How do you grip a surface where a few greasy side chains lie among long, charged ones? That was the problem posed by this largely helical site on an XRE family transcriptional regulator from the Bacteroidota/Chlorobiota group. A binder had to cover exposed leucines while accommodating the lysines, arginines and glutamates around them.

The target sequence was: MKESMRILPKGKKILLRVGENIKLARLRRKITTEQIAERAGISRATLWQIEKGTHTVTMGAYFQVLFALGMEQDFLKLAADDELGRKLQDAGLVPKERAPKKKMNNGNHN

The starting antibody Fv was: VH: QITLKESGPTLVKPTQTLTLTCTFSGFSVDTVGVWLSWIRQPPGKALEWLALIASQDRKYNNPSLKSRLTVTKDTSKNQVVLTMTNMDPVDTATYYCARSFGDPYFDYWGQGTLVTVSS VL: DIQMTQSPSSLSTSVGDRVTITCRASQGLMDELAWYQQKPGKAPKLLIYEASKLQSGVASRFSGSGSGTDFTFTISSLQPEDVATYFCQQLVSINTTFGQGTKLEIK

The two are predicted to dock like this:
């Protein structure tokens, strides 16, 4: 286990917010902690740790809870909308001036 | 020491807008897991949950009243404000603010303020 | 909404008697239910959470039991300071709901 892994204060706050979001999603659905834990294949204690954003709980357990809530598609959104990365990629389309002796001034970085 | 106190008008005319302020100390509504709720109790009747505010400005209103309710916060003043539009005599009740932390039950309550709606 | 129905609506009994109040939910709650005491003119006070767990600082004569849809609140030996209205609350939905209350008086 990675119980010695250090999470910076900013990262810890983000995980706490994720845990609270999961708890609110469960409460909006009027489902007991036992029902969600059973559907997710985890203990109620693990669910309590997830709802607190505990970083030592596996990503698979977080996914299974979201799946039990019908929110598993949220995992597909992780890093999917990378506007900064796309802007960096666009800026990197500067043509090469002297590529291999090929006569082309086509400086594509493709 | 955690405390909460409701303040605002005690008499409101029908159709007017009620504004109530919850002033609290000993905790922050920006702490994850802390929820501050408004709850009312008509004389001799059951408690009715109205709305809550949580961290990240997450807000939830009772669906039966949602268009009438607005909850806002001012963290610098340790205040949460309830605004309820179009008051009617059936809205006469004692209004409470209450805290929950970690679990959805309420561990600290204000003393309540009676709001009477009549012409 | 989850409907919470309490029984009885009022109860008059003697100091030292055992008091039993029931709460029924319109859907299963498992153990996610709380009990409150409210004295006249005061805000509610949390007594019991998770159906049977006693809140810190609450006298041991108070207890709760039940699971699913049917819950019981018990005062093992009524004391004069226990004159109050008692409410249950479901802890399962964000739109939380309360029982209508049981008014407890002393003969």
């Amino acid at each position: 286990m990675k119980e010695s892994m250090r999470i910076l204060p900013k990262g810890k706050k983000i995980l706490l917010r994720v845990g609270e979001n999961i708890k609110l999603a469960r409460l909006r659905r009027k489902i007991t902690t036992e029902q969600i834990a059973e559907r997710a294949g985890i203990s109620r204690a693990t669910l309590w740790q997830i709802e607190k954003g505990t970083h030592t709980v596996t990503m698979g357990a977080y996914f299974q809870v979201l799946f039990a809530l019908g929110m598993e598609q949220d995992f597909l959104k992780l890093a999917a909308d990378d506007e900064l990365g796309r802007k960096l990629q666009d800026a990197g389309l500067v043509p090469k001036e002297r590529a291999p002796k090929k006569k082309m001034n086509n400086g594509n970085h493709n | 020491q955690i405390t909460l106190k409701e303040s605002g008008p005690t008499l409101v005319k029908p159709t007017q807008t009620l504004t109530l302020t919850c002033t609290f100390s000993g905790f922050s509504v920006d702490t994850v897991g802390v929820w501050l709720s408004w709850i009312r109790q008509p004389p001799g009747k059951a408690l009715e949950w109205l709305a809550l505010i949580a961290s990240q400005d997450r807000k939830y209103n009772n669906p039966s009243l949602k268009s009438r309710l607005t909850v806002t916060k001012d963290t610098s003043k340790n205040q949460v404000v309830l605004t309820m539009t179009n008051m009617d005599p059936v809205d006469t009740a004692t209004y409470y603010c209450a805290r929950s932390f970690g679990d959805p039950y309420f561990d600290y309550w204000g003393q309540g303020t009676l709001v009477t709606v009549s012409s | 909404d989850i409907q919470m129905t309490q029984s009885p609506s009022s109860l008059s009994t003697s100091v030292g008697d055992r008091v039993t109040i029931t709460c029924r939910a319109s859907q299963g709650l498992m153990d996610e239910l709380a009990w409150y005491q409210q004295k006249p003119g005061k805000a509610p006070k949390l007594l019991i959470y998770e159906a049977s767990k006693l809140q810190s600082g609450v006298a041991s004569r108070f207890s709760g039991s039940g699971s699913g849809t049917d819950f019981t609140f018990t005062i093992s030996s009524l004391q004069p300071e226990d004159v109050a209205t008692y409410f249950c609350q479901q802890l399962v939905s964000i739109n939380t709901t309360f029982g209508q209350g049981t008014k407890l008086e002393i003969k």

Numbering runs sequentially along each chain. I will mark binder residues VH or VL; unmarked residues belong to the target. Every structure, and every verdict on binding, came from computation rather than measurement. Each mutant was built on and compared with the best so far, the working design.

## VH V32H

The first mutant, VH V32H in CDR-H1, left predicted binding about the same and was not kept. Valine had rested against Leu16, Arg17 and Glu20. Histidine touched Lys13 instead, and the backbone of VH Gly33 lost its hydrogen bond to Glu20. The contacts don't explain why this cost so little.

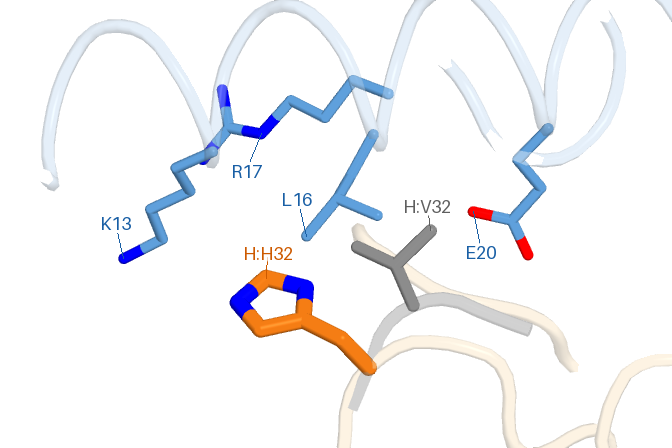
VH V32H is shown near Lys13, Leu16, Arg17 and Glu20, with the old side chain gray, the new one orange and target residues blue. Each close-up shows one of several predicted models, with close polar atoms joined by dashes; the text counts only contacts that most of the models share.

## VH Y60I/VL E32N

With VH Y60I/VL E32N, predicted binding was far weaker. The CDR-H2 tyrosine had covered Leu24 and hydrogen-bonded to Arg28, while the CDR-L1 glutamate had paired with Arg26 and hydrogen-bonded to Thr33. Isoleucine lacks the hydroxyl and asparagine the charge, so either loss could have mattered, but the mutant could not be placed reliably on the target.

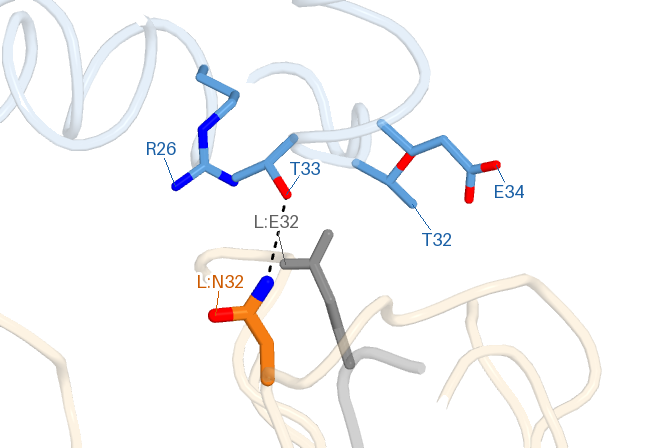
VL E32N is shown with target Arg26, Thr32, Thr33 and Glu34.

## VH G102E/VL S93T

VH G102E/VL S93T was predicted to weaken binding greatly, and gave no trustworthy model of the complex. The CDR-H3 glycine had hydrogen-bonded to Lys23 through its backbone, and the CDR-L3 serine had leaned on Lys30. Glutamate near lysine sounds attractive, but perhaps so close an approach left no room for a side chain.

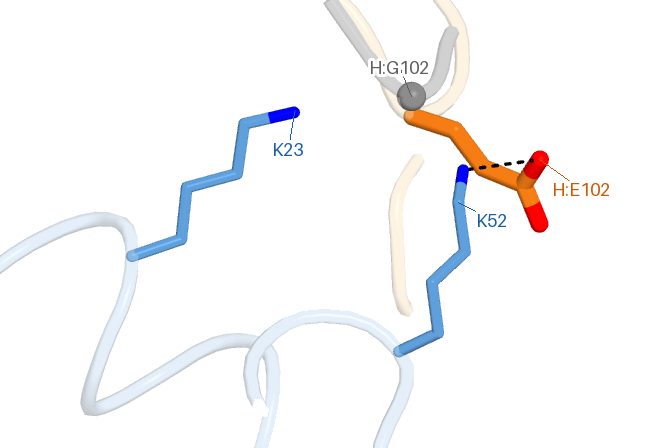
VH G102E appears beside target Lys23 and Lys52.

## VH A54L

VH A54L, in CDR-H2, made no real difference to predicted binding. Alanine had only grazed Glu20, whereas leucine lay against both Glu20 and Leu24. Meanwhile Glu20 exchanged its contact with VH Val32 for packing against VH Trp35, so gains and losses may have cancelled. The start remained the working design.

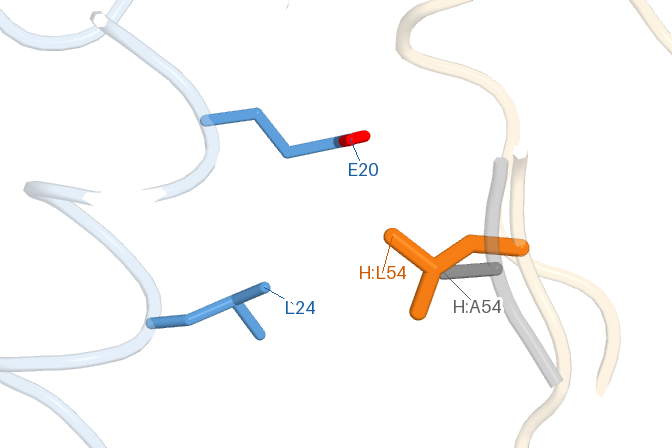
VH A54L is drawn with target Glu20 and Leu24.

## VH G33F/A54L

Predicted binding was far stronger with VH G33F/A54L. The CDR-H1 phenylalanine kept glycine's backbone hydrogen bond to Glu20 and laid its ring across Leu16, Gly19, Glu20 and Lys52, while the new leucine met Glu20. Elsewhere, VH Pro104 reached Leu27, VH Ser55 lost its bond to Glu20, and VH Tyr60 left Leu24.

A helical glycine such as Gly19 leaves a hollow that a ring can fill. Since the leucine alone had been neutral, the phenylalanine probably drove the gain, possibly with the leucine's help. Both changes entered the working design.

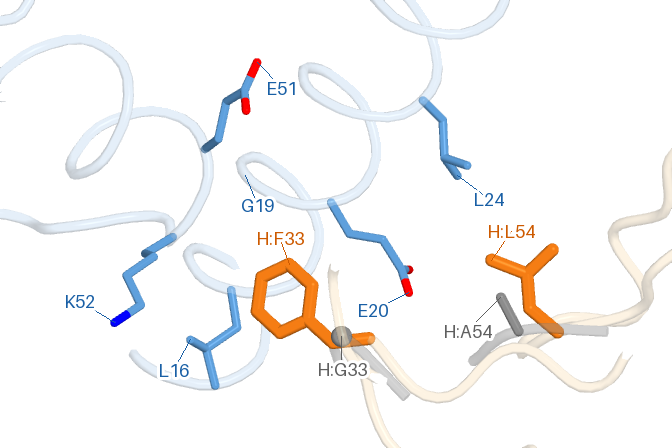
VH G33F/A54L is shown among target Leu16, Gly19, Glu20, Leu24, Glu51 and Lys52.

## VL M30D

VL M30D, in CDR-L1, was predicted to strengthen binding and was carried forward. Methionine had lain against Glu34 and Arg44. Aspartate sat against Thr32 and Glu34 and hydrogen-bonded to the threonine. A short polar side chain apparently suited this patch enough to outweigh the like charge of Glu34.

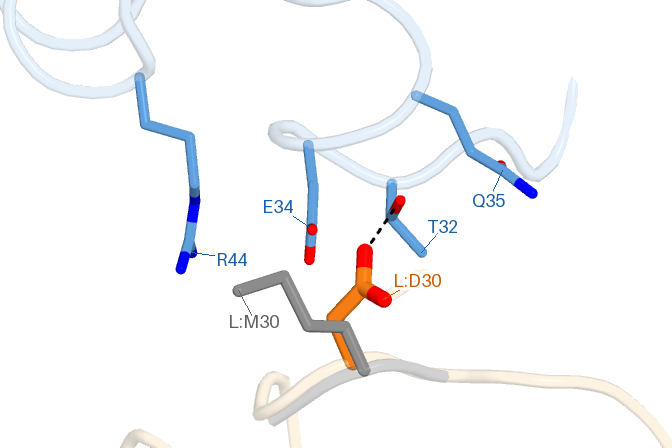
VL M30D appears with target Thr32, Glu34, Gln35 and Arg44.

## VH D30I/VL S93T

The pair VH D30I/VL S93T gave weaker predicted binding. In CDR-H1, the aspartate had made no lasting contact, and isoleucine merely brushed Arg17. Threonine touched Lys30 as serine had. Although VH Tyr60 regained Leu24, VL Ile94 lost its packing against Leu27 and Arg28, and VH Arg58 its salt bridge to Glu20. The branched threonine may have disturbed its neighbour, but neither change was tested alone.

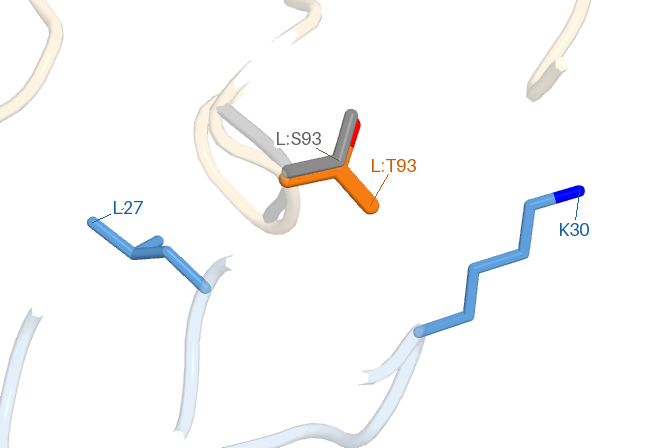
VL S93T is drawn beside target Leu27 and Lys30.

## VH R58K/VL D31K

Predicted binding held roughly steady with VH R58K/VL D31K, and the working design stayed as it was. The CDR-H2 lysine kept arginine's hydrogen bond to Asn21 but not its salt bridge to Glu20. Reversing the CDR-L1 charge broke a salt bridge to Arg44, yet VL Glu50 took over that pairing, which may have cushioned the loss.

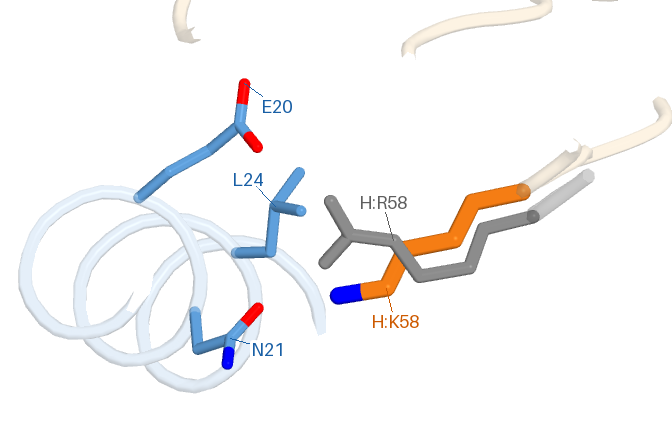
VH R58K is shown near target Glu20, Asn21 and Leu24.

## VL I94Q

VL I94Q, in CDR-L3, was predicted to weaken binding. Isoleucine had nestled against Leu27 and Arg28. Glutamine still touched Leu27, with a hydrogen bond between their backbones, but no longer met Arg28. A hydrophobic side chain seemed the better match for a leucine and an arginine's hydrocarbon stem.

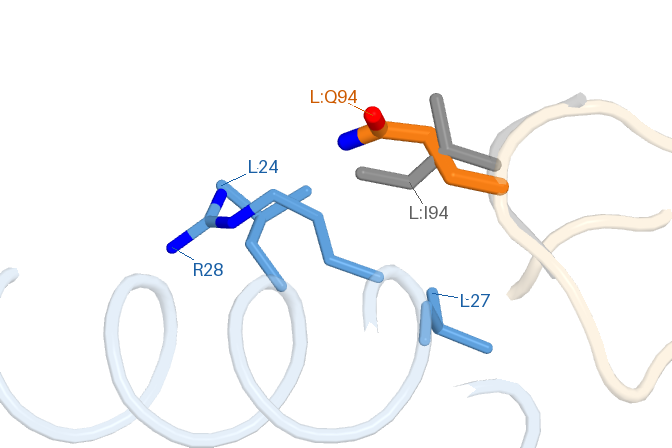
VL I94Q appears alongside target Leu24, Leu27 and Arg28.

## VH Y60L/VL S93I

For VH Y60L/VL S93I, predicted binding was much weaker. Leucine still reached Arg28 but could not replace tyrosine's hydrogen bond. Isoleucine kept serine's contact with Lys30, while VL Gln27 lost its bond to that lysine's backbone and VL Ile94 slipped off Arg28. The missing hydroxyl and crowding in CDR-L3 were both plausible causes.

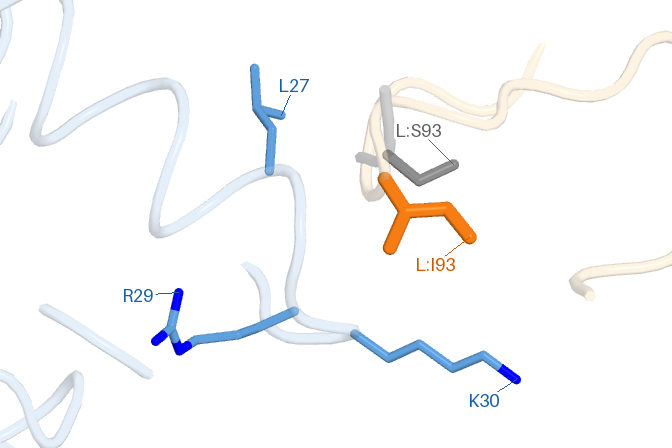
VL S93I is drawn with target Leu27, Arg29 and Lys30.

## VH R58H/VL D30S

VH R58H/VL D30S gave stronger predicted binding and became the working design. Histidine gave up arginine's links to Glu20 and Asn21 and found no steady partner. Serine stayed against Thr32 and Glu34, hydrogen-bonding now to the glutamate instead of the threonine. Turning a repulsion into a hydrogen bond was an appealing explanation, though no mutant separated the two changes.

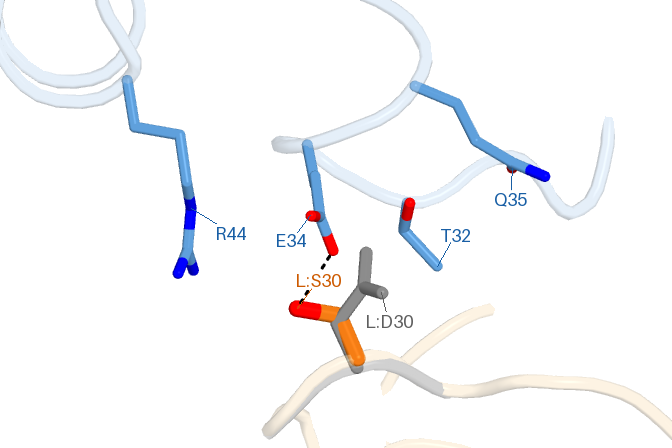
VL D30S is shown with target Thr32, Glu34, Gln35 and Arg44.

## VL D31K/E32S

With VL D31K/E32S, predicted binding was weaker. Neither new side chain engaged the target consistently, so the salt bridges to Arg44 and Arg26 disappeared, along with the hydrogen bonds to Thr33. The same lysine had been tolerated earlier, which cast suspicion on losing the glutamate, although this time Arg44 also gained no replacement partner.

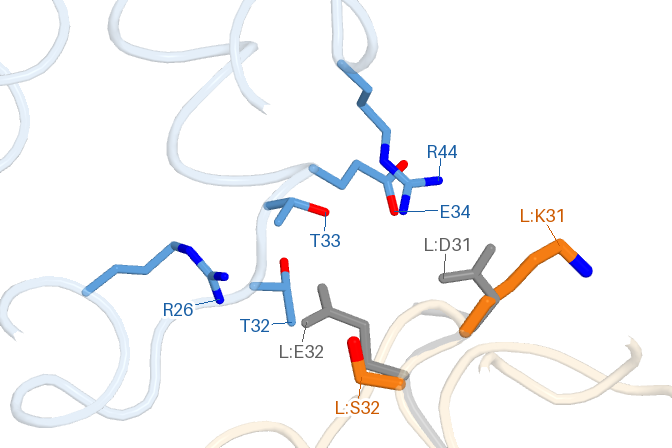
VL D31K/E32S appears among target Arg26, Thr32, Thr33, Glu34 and Arg44.

## VH Y60R/VL L91D

VH Y60R/VL L91D was predicted to weaken binding sharply. Where tyrosine had hydrogen-bonded to Arg28, arginine set one positive charge beside another, and VH Leu54 also lost touch with Glu20. In CDR-L3, aspartate only skimmed Leu27, as leucine had. Repulsion probably contributed, but putting an acid in a hydrophobic residue's place may also have been costly.

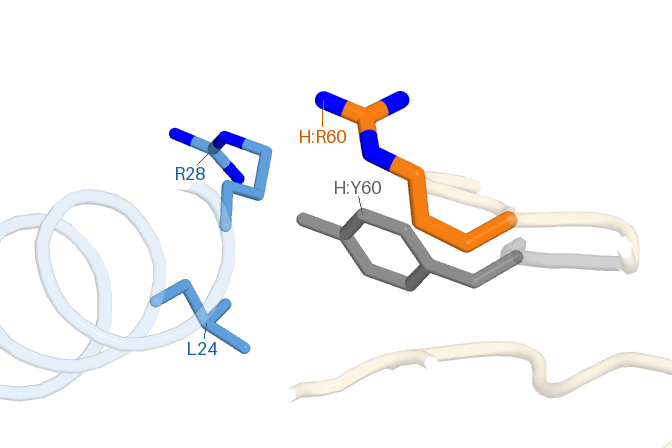
VH Y60R is drawn near target Leu24 and Arg28.

## VH Q56L/F101H

VH Q56L/F101H left predicted binding essentially unchanged and was not adopted. The CDR-H2 leucine leaned on Arg17 just as glutamine had, suggesting that the amide was dispensable. At the CDR-H3 position, neither phenylalanine nor histidine made a persistent contact.

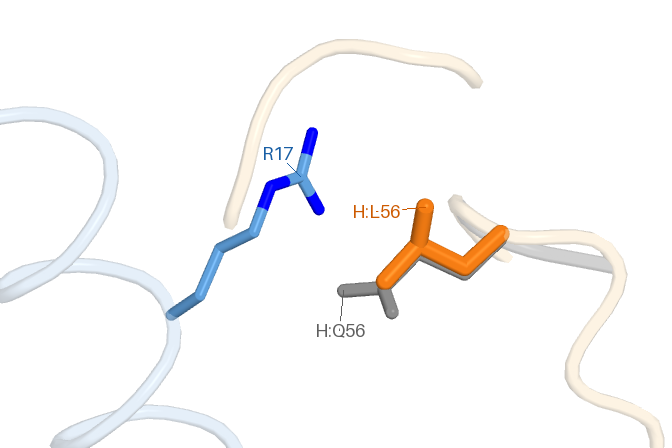
VH Q56L is shown beside target Arg17.

## VH V32Y

Predicted binding was weaker with VH V32Y. Tyrosine preserved valine's contacts with Lys13, Leu16 and Arg17 but lost Glu20. The compact valine perhaps fitted this helix better. Histidine, however, had lost Glu20 without penalty before VH Phe33 was present, so the cost of a ring may have depended on its neighbours.

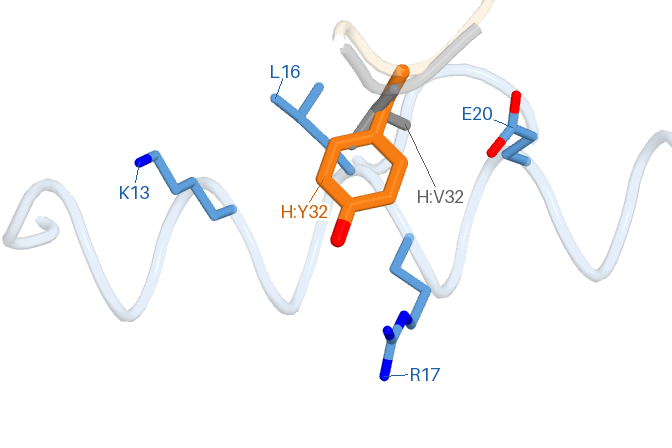
VH V32Y appears with target Lys13, Leu16, Arg17 and Glu20.

## What the predictions favored

The best design combined VH G33F/A54L/R58H with VL M30S, and its predicted binding was far stronger than the start's, with a confidently modelled interface.

Its sequence was: VH: QITLKESGPTLVKPTQTLTLTCTFSGFSVDTVFVWLSWIRQPPGKALEWLALILSQDHKYNNPSLKSRLTVTKDTSKNQVVLTMTNMDPVDTATYYCARSFGDPYFDYWGQGTLVTVSS VL: DIQMTQSPSSLSTSVGDRVTITCRASQGLSDELAWYQQKPGKAPKLLIYEASKLQSGVASRFSGSGSGTDFTFTISSLQPEDVATYFCQQLVSINTTFGQGTKLEIK

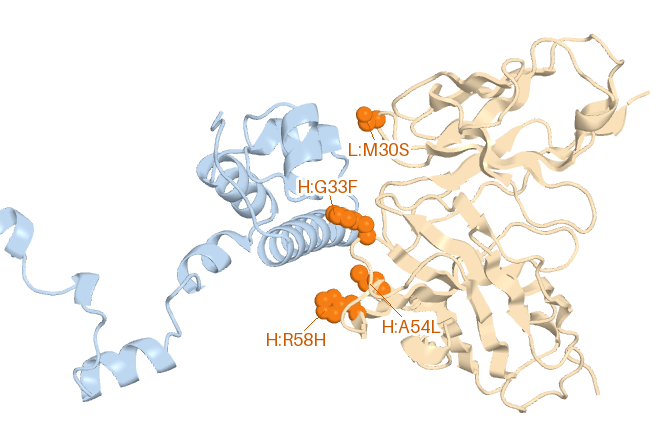
The whole final complex is shown with the target pale blue, the binder pale orange and the side chains that differ from the start as orange spheres.

So what did this target want? Along the helix from Lys13 to Arg28, the predictions favored hydrophobic cover secured by hydrogen bonds. That meant an aromatic ring at VH 33 over Gly19, compact VH Val32 beside it, and hydrophobic VL Ile94 against Leu27 and Arg28. VH Tyr60 supplied both packing and a hydrogen bond to Arg28. VH Trp35 spanned Lys23, Leu24 and Leu27, and VH Asp103 paired with Lys23, though neither was varied.

On the polar flank, they favored an acid at VL 32 for Arg26 and Thr33, an acidic partner for Arg44, and a small polar residue at VL 30 near Thr32 and Glu34.

They argued against tyrosine at VH 32 and glutamine at VL 94. Mutants that replaced VH Tyr60, VH Gly102 or VL Glu32, or enlarged VL Ser93, also had weaker predicted binding. Those changes always came in pairs, so the blame remained shared, but the predictions favored leaving all four residues in place.